# Editing an antibody Fv against a bacterial DUF433 protein

A phenylalanine on a helix marked the centre of the binding site on the target, a bacterial DUF433 domain-containing protein. Tyrosine and tryptophan lay nearby, along with charged helical residues. The effects described here, structures and outcomes alike, came from a structural model and are plausible predictions that were never measured.

Target sequence: MRKSRVGKHLVIDPAICHGQLTFAGTRIPVQAVLTFLKMGYSMDRLLSEWPELRREAIEEAVELAAEALLERYPPALTP

Starting Fv: VH: EVQLVESGGGLIQPGGSLRLSCAASGLEISDGLMSWVRQAPGKGLEWVSVIADDVMIKYADSVKGRFTISRDNSKNTLYLQMNSLRAEDTAVYYCARQNVEFVSWGQGTLVTVSS VL: DIQMTQSPSSLSASVGDRVTITCQASQDISSYLNWYQQKPGKAPKLLIYDKSKLQTGVPSRFSGSGSGTDFTFTISSLQPEDIATYYCQQDRLFLPTFGQGTRLEIK

Co-folded model of the target and the binder:
């Protein structure tokens, strides 16, 4: 499997994190960052702990997750 | 009320294996960082491992390759699988929860590695 | 790995004394430093988090200060129940580490 880009800031690289979705130019899994957001860590805390991350990249990951959720559970069709 | 209760400690020979458990109540282990911290008799605290989710797992260098942290969210239980035990692993093992604004500790379980 | 060095390793003081313990990090940890108290045979207890914030239920005689790499823990007026070992701990996301501990005794 070859390296593939997801949106502007995300990448799937077979050589990094067992091919998990990561932030481009880093070894940081998107799942990890989303997990810490769920745990209540602020954006500023995450950027402080991972200086190689950009705010825009984290915002894109959140946007893509929200889009995927809504594609999976679209509005119900009613007669 | 938050409670963390460790179990599974005991006496084991060098090279042996043990599995520690930490049963949690009053919190969901999936909602925060869960850690194992150990303390050898008469010594200071040593961080051993932390888990946030299935991909955010870290180990102290002294235990890498021998210990595995895991969790079962349906049982609200944290685990530490300890293989290839050495005399230096003798310690009280504490389970701990870290959130952004507080930390909770269990009472610890003693592991003794001796011939 | 961030090394945490406490000073002193032990100390004796009288009831009512002001007690000061210092902790130095090998690199900048901003404000992500906690202080723990551990009494013999007991699990550690968090006293101070985020360098200076007092945990709920902790007496106001305990305080913390500092920034970056140099941190100070103070007991303003030592009480008999404060006999314990005290640890600093850096609170970075992935590799927390503890200081060596400071054993506090009453004269």
């Amino acid at each position: 499997m070859r390296k593939s880009r997801v949106g502007k800031h995300l990448v799937i690289d077979p050589a990094i994190c067992h091919g998990q979705l990561t932030f481009a130019g880093t070894r940081i899994p998107v799942q990890a960052v989303l997990t810490f957001l769920k745990m209540g860590y602020s954006m500023d805390r995450l950027l402080s702990e991972w200086p190689e991350l950009r705010r825009e990249a984290i915002e894109e990951a959140v946007e893509l997750a929200a889009e995927a959720l809504l594609e999976r559970y679209p509005p119900a069709l009613t007669p | 009320e938050v409670q963390l209760v460790e179990s599974g400690g005991g006496l084991i020979q060098p090279g042996g294996s043990l599995r520690l458990s930490c049963a949690a109540s009053g919190l969901e282990i999936s909602d925060g960082l869960m850690s194992w911290v150990r303390q050898a008799p008469g010594k200071g605290l040593e961080w051993v491992s932390v888990i946030a989710d299935d991909v955010m797992i870290k180990y102290a260098d002294s235990v890498k390759g021998r210990f595995t942290i895991s969790r079962d969210n349906s049982k609200n239980t944290l685990y530490l699988q300890m293989n290839s035990l050495r005399a230096e692993d003798t310690a009280v093992y504490y389970c701990a929860r870290q959130n952004v604004e507080f930390v909770s500790w269990g009472q610890g379980t003693l592991v003794t590695v001796s011939s | 790995d961030i090394q945490m060095t406490q000073s002193p390793s032990s100390l004796s003081a009288s009831v009512g004394d002001r007690v000061t313990i210092t902790c130095q990090a090998s690199q900048d940890i901003s404000s992500y430093l906690n202080w723990y108290q551990q009494k013999p045979g007991k699990a550690p207890k968090l006293l101070i988090y985020d360098k200076s914030k007092l945990q709920t239920g902790v007496p106001s005689r305990f305080s913390g200060s500092g920034s970056g790499t140099d941190f100070t823990f103070t007991i303003s007026s030592l009480q008999p129940e404060d006999i314990a070992t005290y640890y600093c701990q850096q609170d970075r996301l992935f590799l927390p580490t503890f200081g060596q501990g400071t054993r506090l005794e009453i004269k």

Binder residues carry HC (heavy chain) or LC (light chain), and unprefixed residues are the target's. Numbering is sequential along each chain. Each step was made on, and compared with, the working design, meaning the best so far.

## Step 1: CDR-H2, H3 and L3

The edits were HC p.Asp54Glu + HC p.Val100Ala + LC p.Phe94Leu. HC Asp54 had no stable contact, HC Val100 lay against Tyr41, and LC Phe94 met Phe36 and Trp50. The variant was predicted to bind worse and was dropped. Its placement was uncertain, but alanine may have been too short to cover Tyr41.

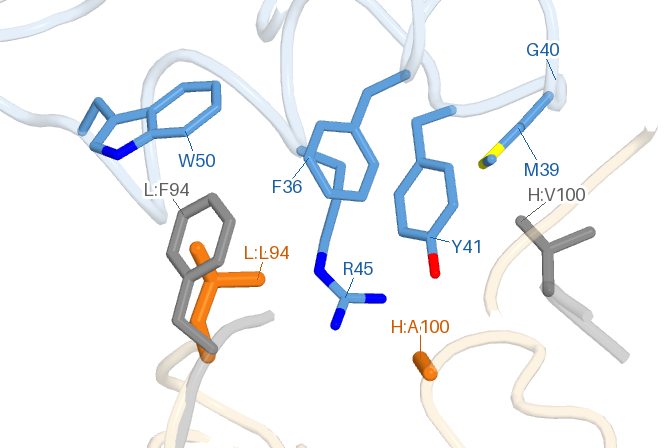
HC p.Val100Ala + LC p.Phe94Leu are overlaid on the earlier pose, with old side chains gray, new ones orange, and target residues including Phe36, Tyr41 and Trp50 blue. In every panel, a dashed line is a polar contact in that particular model; the discussion ignores those that don't recur across predictions.

## Step 2: CDR-H2 and L3

HC p.Met56Lys + LC p.Leu93Pro + LC p.Phe94Tyr replaced residues surrounding Phe36. HC Met56 also touched Ala32, LC Leu93 reached Tyr41 and Glu49, and LC Phe94 met Trp50. The modelled interface deteriorated sharply, leaving no reliable pose. A charge beside Phe36 or a proline constraining the loop could have been responsible.

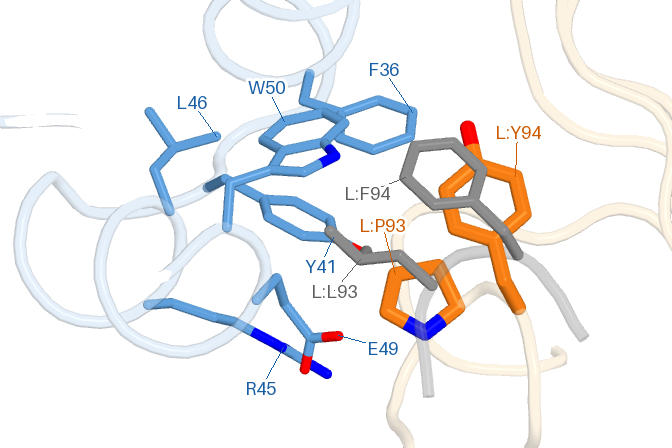
LC p.Leu93Pro + LC p.Phe94Tyr appear with Phe36, Tyr41, Glu49 and Trp50.

## Step 3: CDR-L1 and L3

LC p.Tyr32Ile + LC p.Asp91Glu altered the partners of Arg45, which rested against LC Tyr32 and shared a backbone hydrogen bond with LC Asp91. The pair was expected to reduce affinity greatly. New contacts could not be assigned, though isoleucine lacks the flat ring face that often suits arginine.

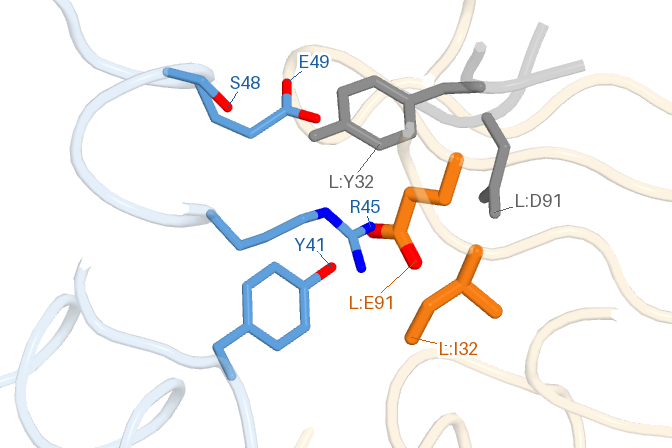
LC p.Tyr32Ile + LC p.Asp91Glu are shown near Arg45, Ser48 and Glu49.

## Step 4: CDR-L3

Before LC p.Arg92Leu + LC p.Phe94Ile, the arginine formed a salt bridge with Glu49 and the phenylalanine touched Phe36 and Trp50. These edits were expected to hurt. No dependable pose emerged, but leucine cannot pair with a carboxylate, making the lost charge a plausible cause.

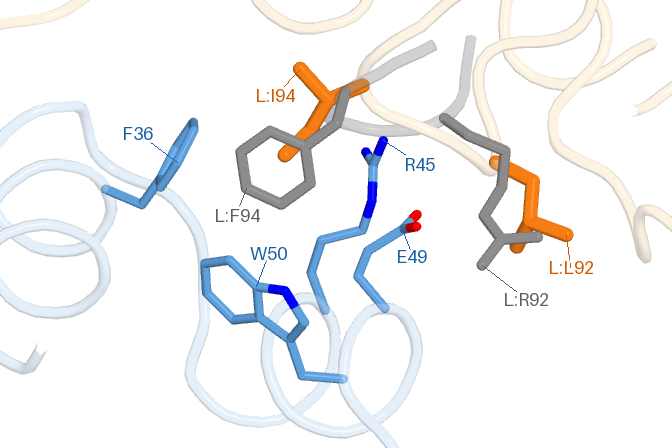
LC p.Arg92Leu + LC p.Phe94Ile are superimposed on the earlier pose beside Phe36, Glu49 and Trp50.

## Step 5: CDR-H2

HC p.Asp53Gly + HC p.Val55Asn replaced an aspartate hydrogen-bonded to Thr35 and a valine resting on Gln31. Predicted binding was far worse, and the Fv could not be placed with confidence. Glycine offers no side chain to Thr35, and asparagine may have packed less well than valine.

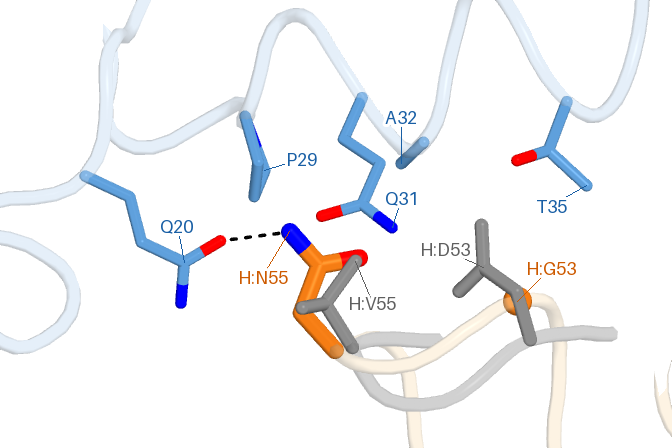
HC p.Asp53Gly + HC p.Val55Asn are drawn with Gln31, Ala32 and Thr35.

## Step 6: CDR-H2

HC p.Ala52Val + HC p.Asp53Tyr enlarged the residues touching Phe36 and Thr35, respectively. The modelled interface deteriorated, so the starting Fv remained the working design. With the pose unresolved, crowding against the target helix was only a possible explanation.

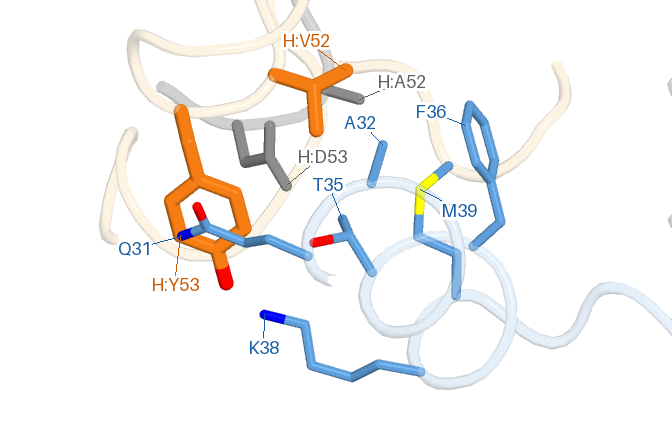
HC p.Ala52Val + HC p.Asp53Tyr appear beside Thr35, Phe36 and Met39.

## Step 7: CDR-H3 and L3

The edits were HC p.Asn99Gly + HC p.Val100Pro + LC p.Phe94Lys. HC Asn99 had no stable contact, HC Val100 lay against Tyr41, and LC Phe94 met Phe36 and Trp50. The variant was predicted to bind better and became the working design.

HC Pro100 settled against Gly40 and Tyr41, while HC Gly99 grazed Tyr41 and LC Lys94 only brushed Glu49. Glycine followed by proline may have shaped a turn that fitted the target loop, although no edit was isolated. The ring at LC position 94 was dispensable in this combination.

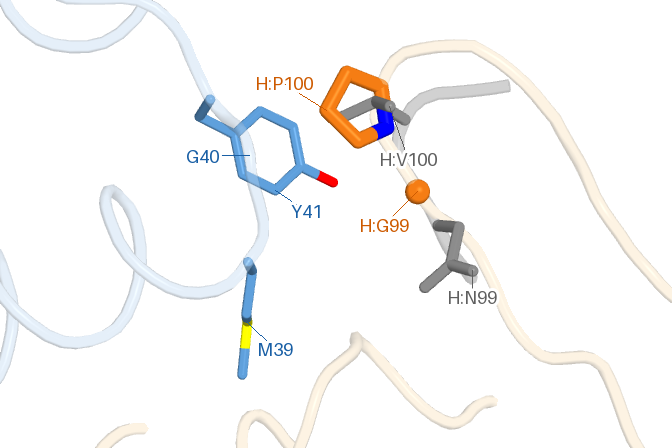
HC p.Asn99Gly + HC p.Val100Pro are shown with Met39, Gly40 and Tyr41.

## Step 8: CDR-H2 and H3

Next came HC p.Val55Ile + HC p.Gln98Val + HC p.Pro100Ala. HC Val55 now touched Gln31, Ala32 and Thr35, HC Gln98 grazed Tyr41, and HC Pro100 covered Gly40 and Tyr41. The set was expected to reduce affinity and was discarded.

HC Ile55 met Pro29 and Gln31, while HC Val98 and HC Ala100 scarcely reached Tyr41. Elsewhere, HC Asp31 lost a salt bridge with Lys38. That loss and thinner packing on the target loop probably contributed.

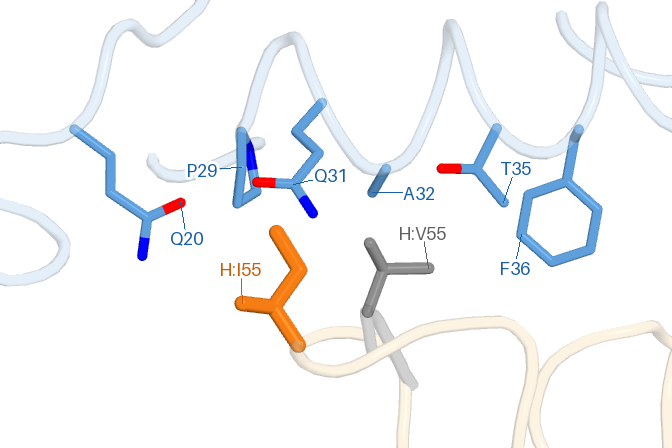
HC p.Val55Ile is drawn among Pro29, Gln31, Ala32 and Thr35.

## Step 9: CDR-H2, H3 and L1

This step combined HC p.Asp53Leu + HC p.Pro100Gly + LC p.Tyr32Phe. HC Asp53 lightly touched Thr35 and Met39, HC Pro100 covered Gly40 and Tyr41, and LC Tyr32 leaned on Arg45 and Ser48. The variant was predicted to bind much worse. Its contacts were uncertain, but exchanging rigid proline for flexible glycine may have loosened CDR-H3.

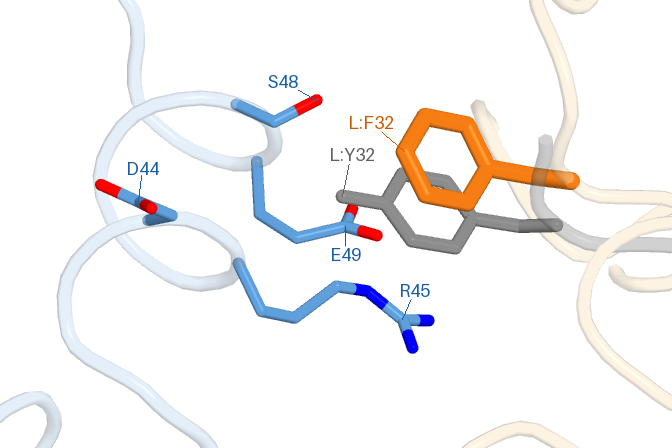
LC p.Tyr32Phe is laid over the earlier pose near Arg45 and Ser48.

## Step 10: CDR-H3 and L1

HC p.Gly99Arg + HC p.Pro100Ile + LC p.Tyr32Phe changed the glycine and proline facing Tyr41, plus the tyrosine against Arg45 and Ser48. Together they were expected to hurt badly, and no trustworthy pose resulted. A reshaped CDR-H3 was one possible cause, though the missing tyrosine hydroxyl could also have mattered.

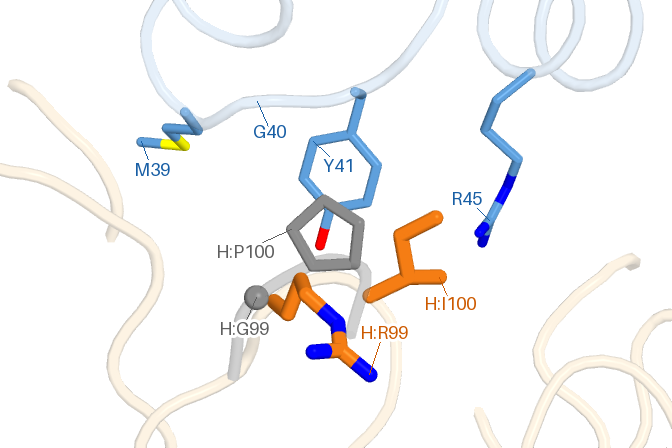
HC p.Gly99Arg + HC p.Pro100Ile are overlaid on the earlier pose by Gly40 and Tyr41.

## Step 11: CDR-H1 and H2

Before HC p.Ser30Gly + HC p.Asp53Asn, the serine shared a backbone hydrogen bond with Lys38 and the aspartate skimmed Thr35 and Met39. The modelled interface deteriorated. HC Asn53 hydrogen-bonded to Thr35, but HC Gly30 held no lasting contact. Losing the Lys38 bond, or the aspartate's charge, may have outweighed the gain.

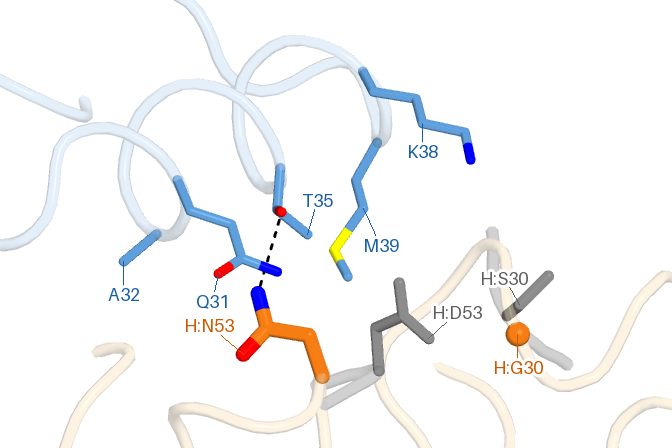
HC p.Ser30Gly + HC p.Asp53Asn appear with Thr35, Lys38 and Met39.

## Step 12: CDR-H1, H2 and H3

The edits were HC p.Gly32Arg + HC p.Met56Thr + HC p.Pro100Tyr. HC Gly32 grazed Met39, HC Met56 touched Phe36, and HC Pro100 covered Gly40 and Tyr41. A large drop in affinity was expected, with the binding geometry left unclear. Arginine and tyrosine may have been too bulky, or threonine too short for Phe36.

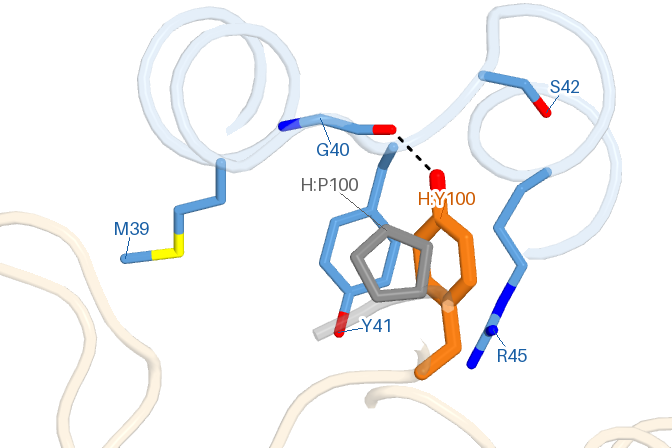
HC p.Pro100Tyr is shown beside Met39, Gly40 and Tyr41.

## Step 13: CDR-H2 and L3

HC p.Ala52Ser + LC p.Arg92Pro replaced an alanine against Phe36 and an arginine that paired with Glu49 and hydrogen-bonded to the Ser48 backbone. The modelled interface deteriorated severely. No pose was reliable, but proline could supply neither side-chain interaction and might also have distorted CDR-L3.

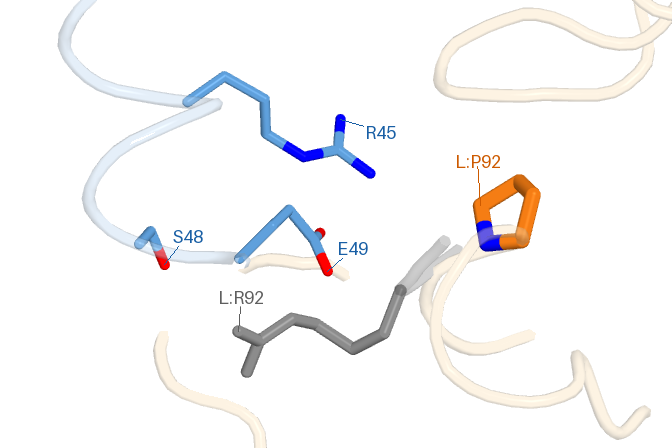
LC p.Arg92Pro is superimposed on the earlier pose near Ser48 and Glu49.

## Step 14: CDR-H1 and H2

HC p.Leu33Phe + HC p.Val55Ser changed a leucine on Phe36 and a valine against Gln31, Ala32 and Thr35. Far worse binding was predicted, without a clear placement. The larger ring may have crowded Phe36, while serine offered less nonpolar surface than valine.

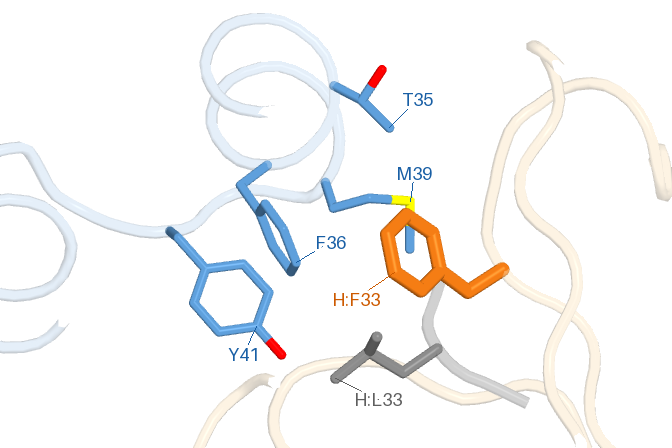
HC p.Leu33Phe is drawn with Thr35, Phe36, Met39 and Tyr41.

## Step 15: CDR-H2, H3 and L3

In HC p.Val55Ile + HC p.Pro100Tyr + LC p.Leu93Tyr, the valine had touched Gln31, Ala32 and Thr35, and the proline Gly40 and Tyr41. The leucine had nestled among Phe36, Tyr41, Arg45 and Glu49, with a backbone hydrogen bond to the last. The combination was expected to reduce affinity greatly. Its contacts remained unresolved, but either tyrosine might have overfilled its space.

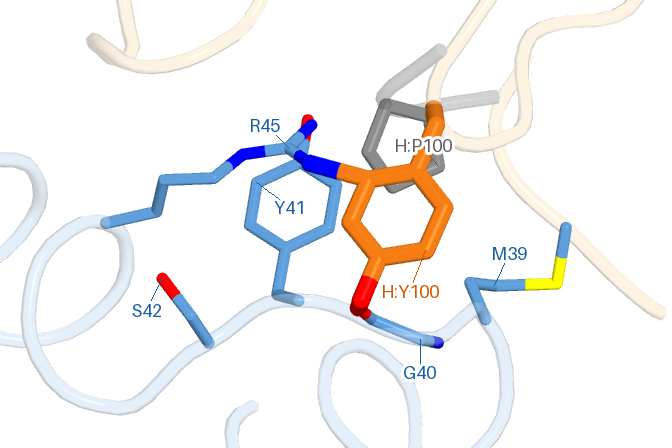
HC p.Pro100Tyr appears near Gly40, Tyr41 and Arg45.

## Step 16: CDR-H2 and H3

HC p.Met56Phe + HC p.Gln98Ser replaced a methionine on Phe36 and a glutamine grazing Tyr41. The pair was expected to enhance affinity and was carried into the working design.

HC Phe56 kept the Phe36 contact and added Ala32 and Trp50, while HC Ser98 only brushed Tyr41. A broad ring plausibly suited this nonpolar patch, although the serine could also have contributed through loop shape.

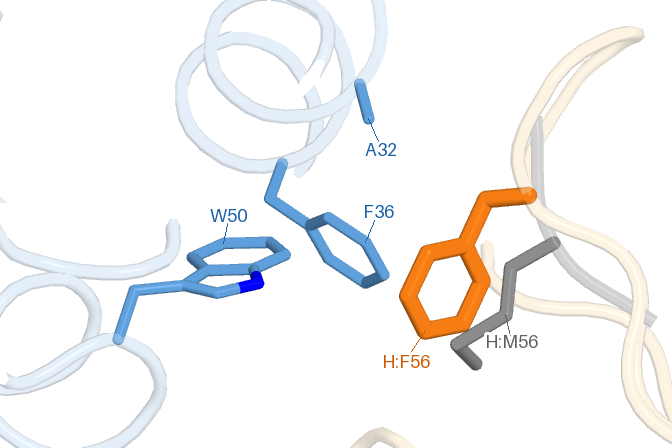
HC p.Met56Phe is shown with Ala32, Phe36 and Trp50.

## Step 17: CDR-H2 and H3

HC p.Asp53Asn + HC p.Pro100Lys replaced an aspartate that now touched and hydrogen-bonded to Thr35, and the proline on Gly40 and Tyr41. The variant was predicted to bind far worse and was dropped.

HC Asn53 preserved the Thr35 contacts, but HC Lys100 hardly reached Gly40 and Tyr41. HC Phe56 also lost Ala32, and LC Tyr32 lost Ser48, suggesting that the Fv sat differently on the target.

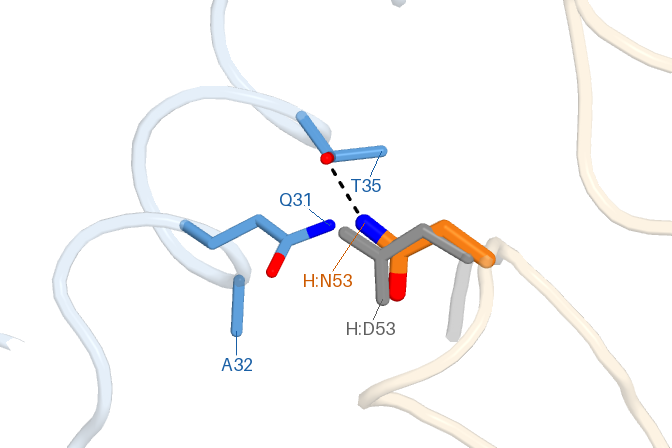
HC p.Asp53Asn is drawn beside Gln31, Ala32 and Thr35.

## The resulting design

The best design came from step 16 and was predicted to bind far better than the start, with moderate confidence in its modelled interface. It carried HC p.Met56Phe + HC p.Gln98Ser + HC p.Asn99Gly + HC p.Val100Pro + LC p.Phe94Lys.

Final Fv: VH: EVQLVESGGGLIQPGGSLRLSCAASGLEISDGLMSWVRQAPGKGLEWVSVIADDVFIKYADSVKGRFTISRDNSKNTLYLQMNSLRAEDTAVYYCARSGPEFVSWGQGTLVTVSS VL: DIQMTQSPSSLSASVGDRVTITCQASQDISSYLNWYQQKPGKAPKLLIYDKSKLQTGVPSRFSGSGSGTDFTFTISSLQPEDIATYYCQQDRLKLPTFGQGTRLEIK

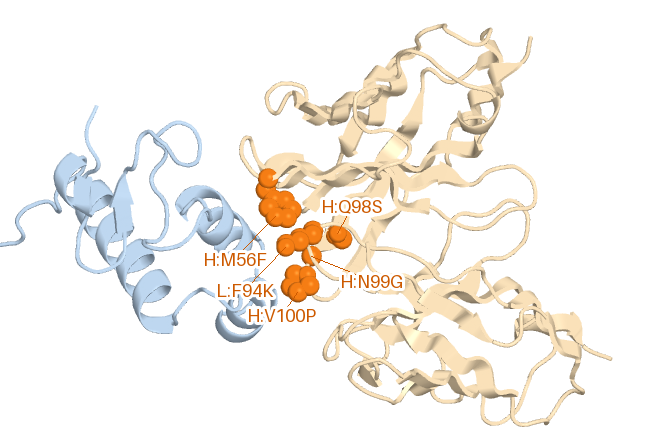
The whole complex shows the target in pale blue and the binder in pale orange, with side chains changed from the start as orange spheres.

## What the predictions favored

The predictions favored a close nonpolar fit around Phe36: leucines at HC 33 and LC 93, a small alanine at HC 52, and an aromatic ring at HC 56 reaching Ala32 and Trp50. HC Val55 extended the packing toward Pro29 and Gln31. Opposite Gly40 and Tyr41, the preferred arrangement was HC Gly99 followed by a compact, rigid HC Pro100.

Polar partners surrounded this core. LC Arg92 supplied a positive charge for Glu49 and hydrogen bonds to Ser48, and HC Asp31 a negative charge for Lys38. HC Asp53 hydrogen-bonded to Thr35, and LC Tyr32 lay against Arg45 and Ser48. Backbone hydrogen bonds linked HC Ser30 to Lys38 and LC Asp91 to Arg45.

The predictions disfavored variants that replaced HC Pro100, LC Arg92 or LC Tyr32, put proline at LC 92 or 93, enlarged HC 33, HC 52 or LC 93, or made HC 56 polar. Every step combined edits, so each preference for a single position remained an inference.